Engineer: A tyrosine on one of the target's helices stands out at this site, with a binder loop and the start of the next helix gathered around it. The target is a bacterial hydrogenase formation chaperone of the HypC/HybG/HupF family.

Its sequence is: MCLAIPAKIAQLDGDGMATVDILGVTRSVSIDLTPQAGVGDFVLVHAGFAIEVVDPDYAQETIDLIKEFPDLAGDELPAATA

The starting design, a 76-residue minibinder, is: PSAVEVFRAVLRRFVERRSNPPAARVWLLLLVVVYIDASPDERREMRRLMDRAMTGDEKREFDRLARRISRILAAQ

Folding the sequences together gives this model.
């Protein structure tokens, strides 16, 4: 999987970890790259890392690309979407 | 689609949004992610595409992000 997926931070878990909501499914990710991120922020997630805090409006544009190339969402999507 | 085809599509969006820095940044980050996962041959082609489409300042920021993200991913 080679694309970042937008996700919303649901809670901060401590020790550089957060629980995020990716399209209705929660995942644990590292926020070591985005220490300023807080609950309710949107981040791009790649390889288990939140790589940058982004505005939700701009994150929506990346979702349109993912719809064109659904295989790019890969391991970040819930298994039920298989 | 190949990594280069994905990179080209993302690069087009970056160029379209470059006058809106917060939007352009999202696309820049996606370019970095595709690049750092790519093979050496794919990176060479991606670099050619960037040389044609990006300013020197944009390429410097791309390189900075690529180094930062690669360092963190390599440490795990």
């Amino acid at each position: 999987m080679c694309l970042a997926i937008p996700a919303k931070i649901a809670q901060l878990d401590g020790d550089g970890m957060a629980t995020v909501d990716i399209l209705g499914v929660t995942r644990s990710v590292s926020i070591d790259l985005t220490p300023q991120a807080g609950v309710g922020d949107f981040v791009l997630v790649h390889a288990g890392f939140a790589i940058e805090v982004v505005d939700p409006d701009y994150a929506q544009e990346t979702i349109d690309l993912i719809k064109e190339f659904p295989d790019l969402a890969g391991d970040e999507l819930p298994a039920a979407t298989a | 689609p190949s990594a280069v085809e994905v990179f080209r599509a993302v690069l087009r969006r970056f160029v379209e949004r470059r006058s809106n820095p917060p939007a352009a940044r999202v696309w820049l980050l996606l370019l970095v992610v595709v690049y750092i996962d790519a093979s050496p041959d794919e990176r060479r082609e991606m670099r050619r595409l960037m040389d044609r489409a990006m300013t020197g300042d944009e390429k410097r920021e791309f390189d900075r992000l690529a180094r930062r993200i690669s360092r963190i991913l390599a440490a795990q």

Analyst: That residue is the target's Tyr58. All the structures and binding effects here come from computation, not measurement. Each mutant is compared with the template, meaning the best design so far.

Engineer: If R13Y and N20W are made together, is the result a stronger or weaker binder?

Analyst: Much weaker, by prediction. In the template, the binder's Arg13 in helix 1 forms a salt bridge with target Glu68, and its loop residue Asn20 rests against target Tyr58. The mutant has no reliably placed complex. Lost charge pairing or crowding by the new rings could be responsible, but the two substitutions can't be separated here.

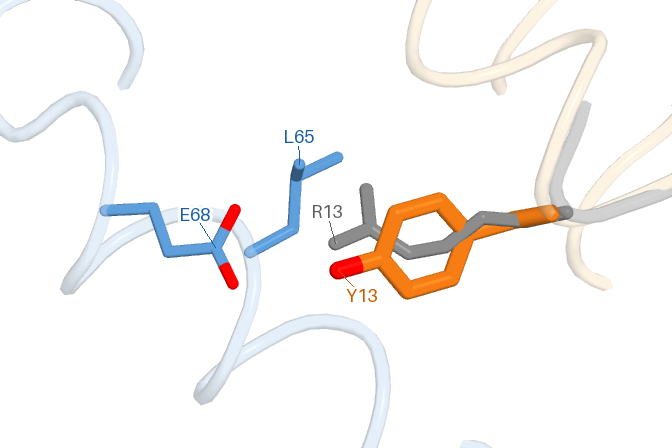
R13Y beside target Leu65 and Glu68, with the old side chain gray, the new one orange and target residues blue. Each close-up shows one of several predicted models, with close polar atoms joined by dashes; the discussion ignores those that don't recur across predictions.

Engineer: Would you expect V34E to help the binder engage the target?

Analyst: No, predicted engagement seems unaffected. Valine and glutamate at this helix 2 position both only graze target Cys2 and Leu3, which may be why a charge is tolerated. Binder Val6 gains contact with target Leu3, and binder Leu30 with target Leu44, without evident benefit. The template keeps its valine.

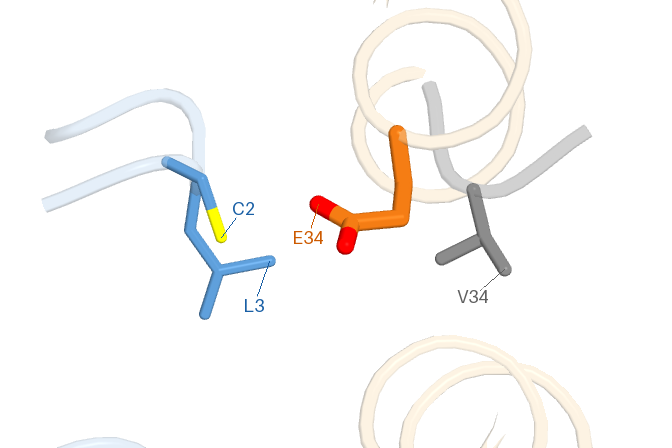
V34E near target Cys2 and Leu3.

Engineer: With P1W, is binding tightened or loosened?

Analyst: Loosened, by the look of the prediction. The binder's Pro1 lies against target Phe69. Tryptophan might seem a natural partner for that ring, but the mutant's position on the target is uncertain, so no contacts explain the loss.

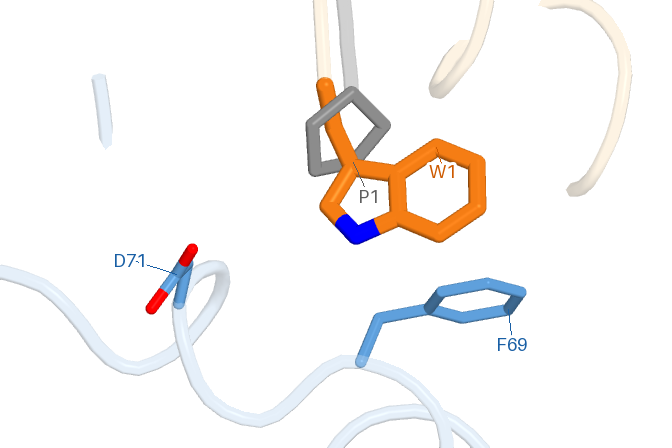
P1W with target Phe69 and Asp71.

Engineer: Does R25Y leave binding intact?

Analyst: No, it is predicted to impair binding. Arg25, in the binder's helix 2, lies along target Glu52 and forms a salt bridge with it. No dependable arrangement emerges with tyrosine. A neutral ring can't pair charges with a carboxylate, which plausibly accounts for the drop.

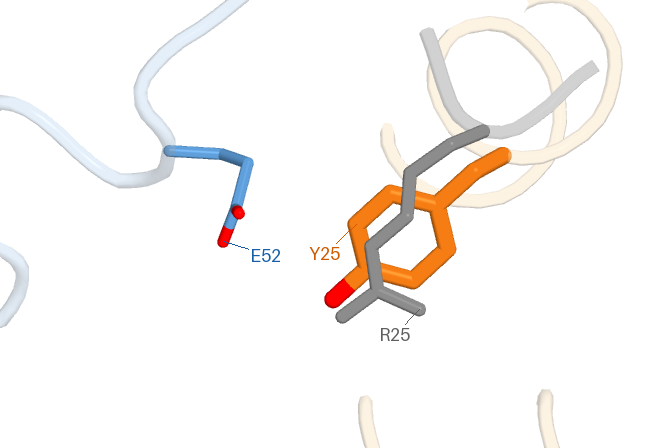
R25Y beside target Glu52.

Engineer: How would you classify R17Q with R25N: enhancing, neutral or detrimental?

Analyst: Strongly detrimental to computed affinity. Binder Arg17 pairs with target Glu61, as binder Arg25 does with target Glu52. The new amides can hydrogen-bond but carry no charge, and their contacts can't be assigned with confidence. This acidic surface seems to favor positive partners, though each substitution's share is unknown.

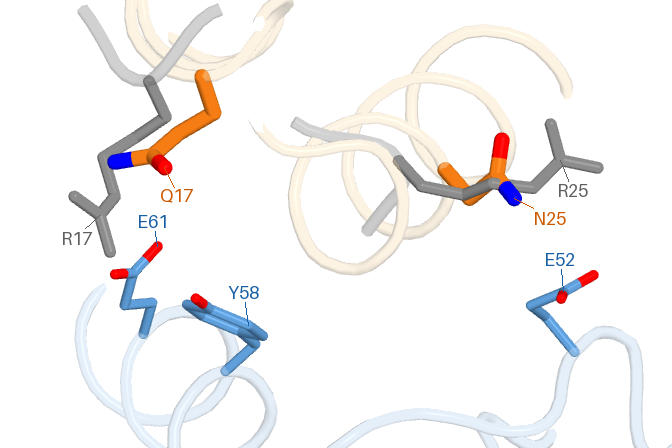
R17Q and R25N with target Glu52, Tyr58 and Glu61.

Engineer: If V10F and Q76I are combined, would you call the binder stronger or weaker?

Analyst: Far weaker, as modelled. The binder's Val10 in helix 1 just brushes target Leu65, while its terminal Gln76 leans on target Phe49. Both replacements are more hydrophobic, yet the mutant finds no convincing fit. Phenylalanine may be too large there, but either change could be at fault.

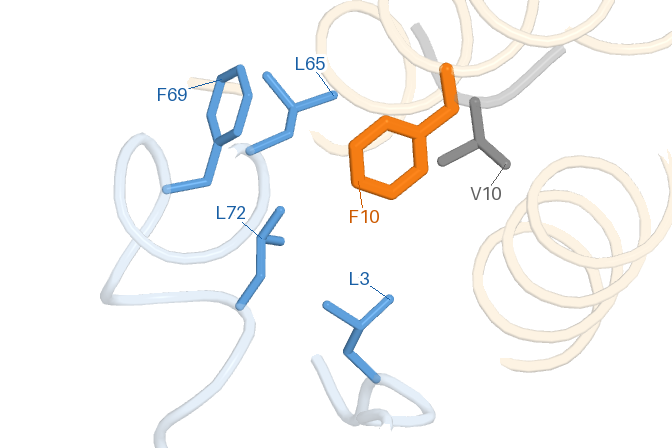
V10F among target Leu3, Leu65, Phe69 and Leu72.

Engineer: Should D37L help engagement?

Analyst: No, it is expected to hinder it severely. Asp37 in the binder's helix 2 hydrogen-bonds to His46 on a target strand. Leucine is similar in size, but its side chain can't make that bond, and the complex becomes uncertain. I infer that this histidine needs a polar partner. The starting design is still the template.

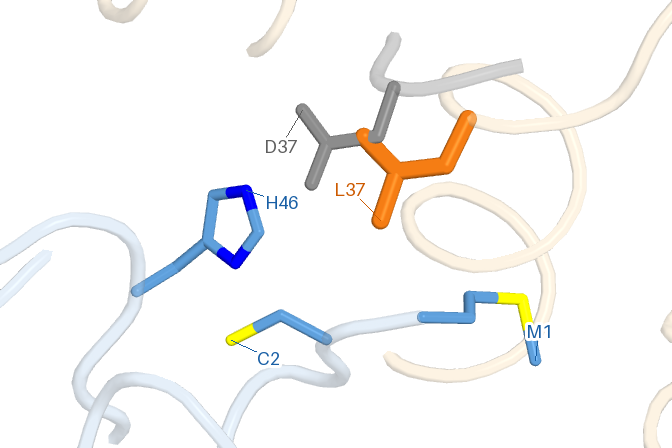
D37L with target Met1, Cys2 and His46.

Engineer: Does L30Q tighten or loosen binding?

Analyst: It tightens it greatly in the prediction. Leu30, in the binder's helix 2, sits against target Leu3, Ala4 and Thr62. Glutamine keeps the packing with Leu3 and Ala4, and adds hydrogen bonds to the Ala4 backbone and to Thr62. Its methylenes seem to suit the nonpolar side chains while its amide satisfies polar groups that leucine can only cover. This mutant becomes the template.

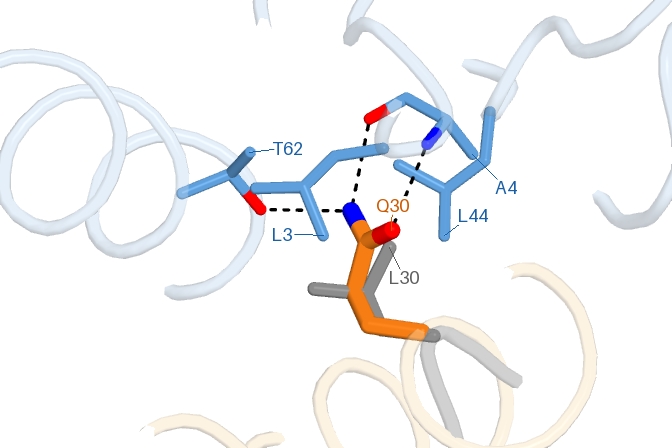
L30Q among target Leu3, Ala4, Leu44 and Thr62.

Engineer: Is binding left intact by A23M?

Analyst: No, modelled binding is badly impaired. The binder's Ala23, near the start of helix 2, sets its methyl group against target Tyr58. With methionine there is no trustworthy placement to inspect, but a longer side chain may keep the helix from approaching the ring.

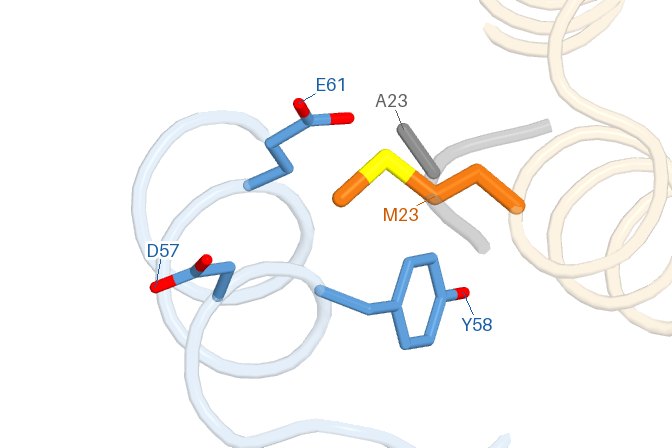
A23M beside target Asp57, Tyr58 and Glu61.

Engineer: Is R13A enhancing, neutral or detrimental for affinity?

Analyst: Neutral, as computed. Alanine gives up the salt bridge to target Glu68 and makes no lasting contact, and binder Gln30 loses its hydrogen bond to target Thr62. Neither interaction looks essential in this setting. That hints that the drop with R13Y and N20W involves more than a missing charge. The template retains Arg13.

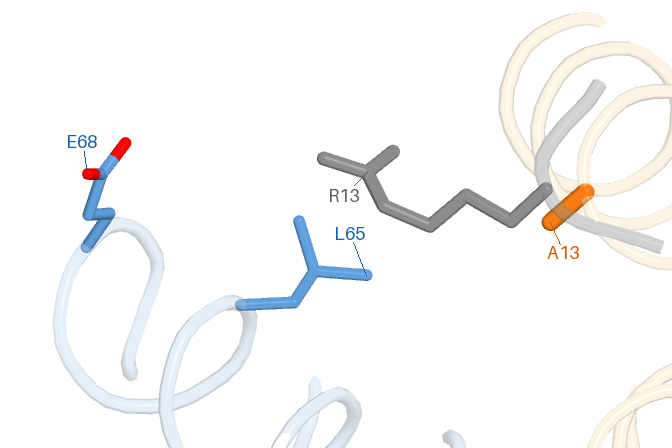
R13A near target Leu65 and Glu68.

Engineer: If the binder takes A23Q and L65F, is it stronger or weaker?

Analyst: Predicted to be much weaker. Binder Gln23 still meets target Tyr58 and adds a hydrogen bond to target Glu61, but binder Asn20 comes off the tyrosine. In helix 4, the binder's own Leu65 skims target Glu52, whereas phenylalanine holds no contact. Binder Arg68 also loses its packing and backbone hydrogen bond with target Leu33. Together with A23M, this suggests position 23 should stay small, although L65F may contribute.

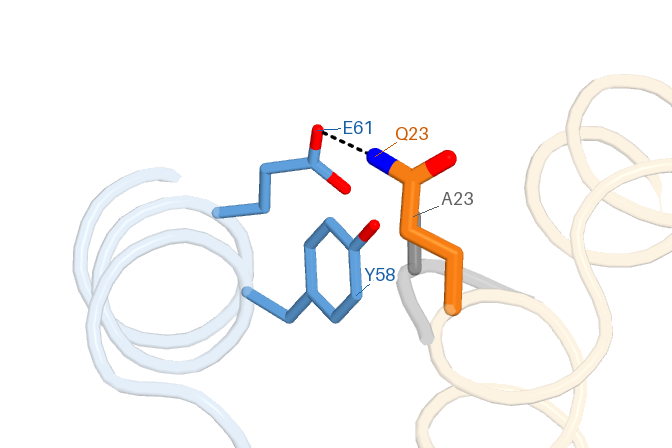
A23Q with target Tyr58 and Glu61.

Engineer: Would you expect A9M with L73I to help engagement?

Analyst: Yes, the prediction says it should help. In binder helix 1, Ala9 hardly reaches target Phe69, while methionine settles against it, as a flexible, sulfur-bearing chain often does with a ring. In binder helix 4, Ile73 keeps leucine's contacts with target Ala47 and Phe49. The added packing is a tempting explanation, but neither substitution appears alone, so the pair shares the credit. Both join Gln30 in the template.

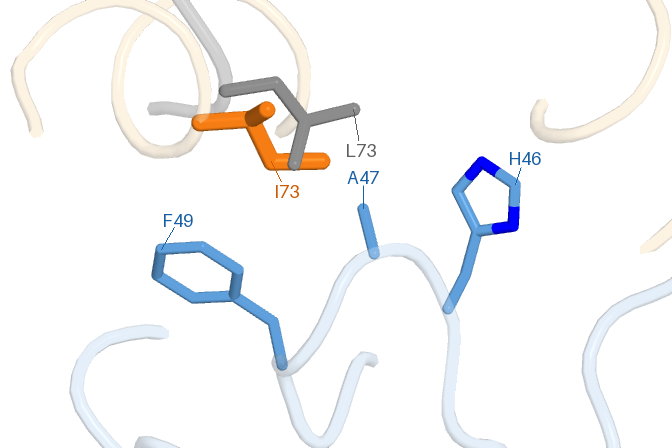
L73I beside target His46, Ala47 and Phe49.

Engineer: With Q30V, is the hold on the target tightened or loosened?

Analyst: Greatly loosened, going by the prediction. Valine still touches target Leu3, but loses the packing with Ala4 and the hydrogen bonds to its backbone and to Thr62. Binder Trp27 gains contact with target Thr62, which doesn't compensate. Leucine and valine both fall well behind glutamine, so reach combined with a polar tip seems to matter. Since R13A sheds the Thr62 bond at no clear cost, the backbone bond may be the more important.

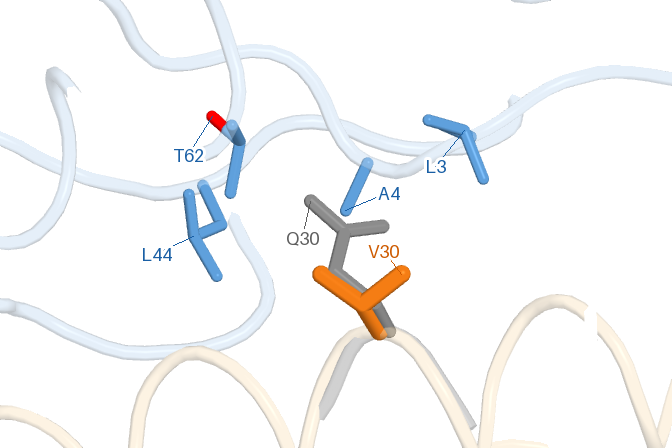
Q30V among target Leu3, Ala4, Leu44 and Thr62.

Engineer: Do L65F and I73M together leave binding intact?

Analyst: No, they impair computed binding. Binder Phe65, like the leucine, scarcely meets target Glu52, and binder Met73 adds target His46 to the contacts with Ala47 and Phe49. Binder Arg25 gains packing with target Glu52 and a hydrogen bond to the backbone of target Val53, while binder Arg68 forms a salt bridge with that glutamate. These gains don't explain the decline, and they show that a busier interface can still fare worse.

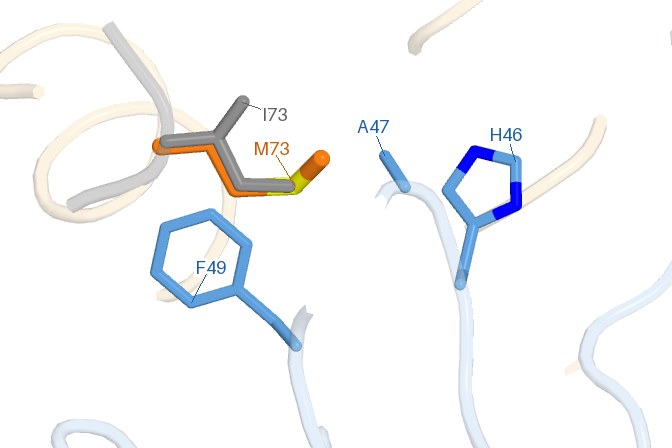
I73M with target His46, Ala47 and Phe49.

Engineer: Classify R17P: enhancing, neutral or detrimental?

Analyst: Detrimental to predicted affinity. The salt bridge from binder Arg17 to target Glu61 disappears, and proline makes no consistent contact. Proline also lacks the backbone amide hydrogen that a helix uses, so strain in helix 1 may add to the cost of losing the charge.

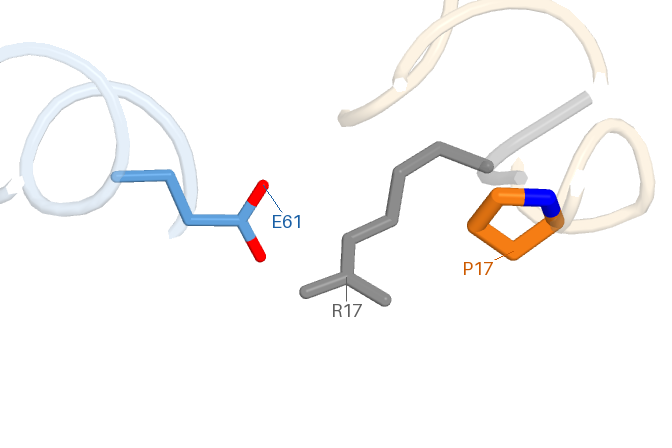
R17P near target Glu61.

Engineer: If L29Y is made, would you call the result stronger or weaker?

Analyst: Weaker, as modelled. Leu29 in binder helix 2 lies on the target's strand residues Leu44 and Glu52. Tyrosine keeps those contacts, reaches target Ile51 and hydrogen-bonds to Glu52. The contacts give no reason for the loss, though the rigid ring may fit less comfortably than leucine.

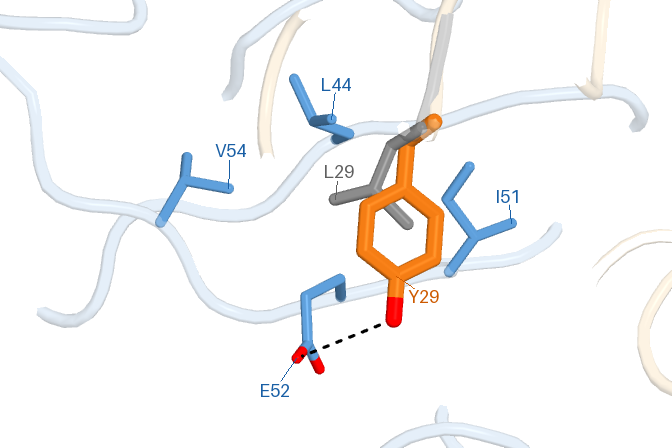
L29Y among target Leu44, Ile51, Glu52 and Val54.

Engineer: Would I73F help the binder engage?

Analyst: No, it is predicted to hinder engagement. Phenylalanine keeps isoleucine's contacts with target Ala47 and Phe49 and extends to His46, but binder Ile69 loses touch with target Leu33. Methionine at position 73 also reaches that histidine in a less favored mutant, so longer side chains may disturb the seating of helix 4.

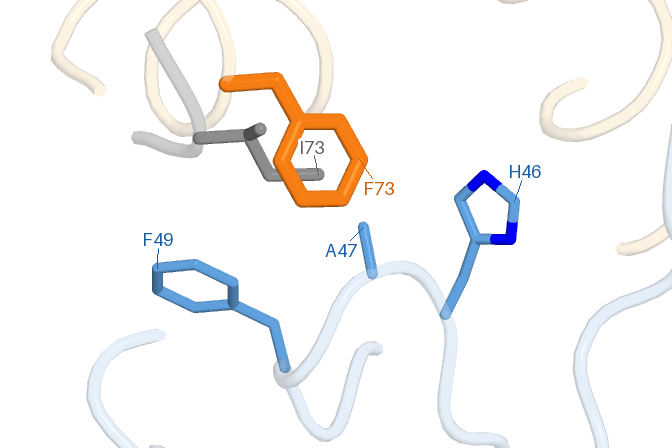
I73F beside target His46, Ala47 and Phe49.

Engineer: Which design comes out best overall?

Analyst: The template carrying A9M, L30Q and L73I. It is predicted to bind far better than the starting design, and its interface is modelled with confidence.

Its sequence is: PSAVEVFRMVLRRFVERRSNPPAARVWLLQLVVVYIDASPDERREMRRLMDRAMTGDEKREFDRLARRISRIIAAQ

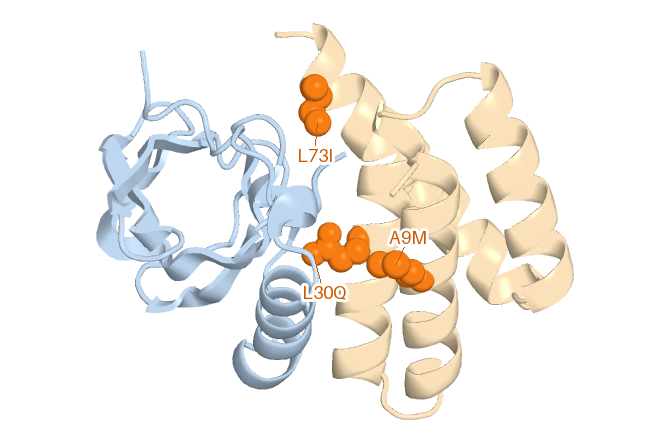
The whole final complex, with the target pale blue, the binder pale orange and the side chains from A9M, L30Q and L73I as orange spheres.

Engineer: What does this target want from a binder?

Analyst: The predictions favor a helix 2 that places polar groups precisely within nonpolar packing. The clearest preferences are binder Gln30, reaching the backbone of target Ala4 and the nearby Thr62, and binder Asp37, facing target His46. They also favor a small Ala23 against target Tyr58, and leucine over tyrosine at position 29. Binder Val26, Trp27 and Val33 fill out that face, though no mutant tests them.

Around it, they favor binder Arg17 and Arg25 opposite target Glu61 and Glu52, while the salt bridge from binder Arg13 looks dispensable. Binder Met9 against target Phe69 and binder Ile73 against target Ala47 and Phe49 are favored as a pair, with the binder's Ile69 and Ile72 covering the hydrophobic patch around target Leu33.

They argue against nonpolar replacements at binder positions 30 and 37, removing the charge at 17 or 25, and adding bulk at 1, 23, 29 or 73, even where the larger side chain touches more of the target.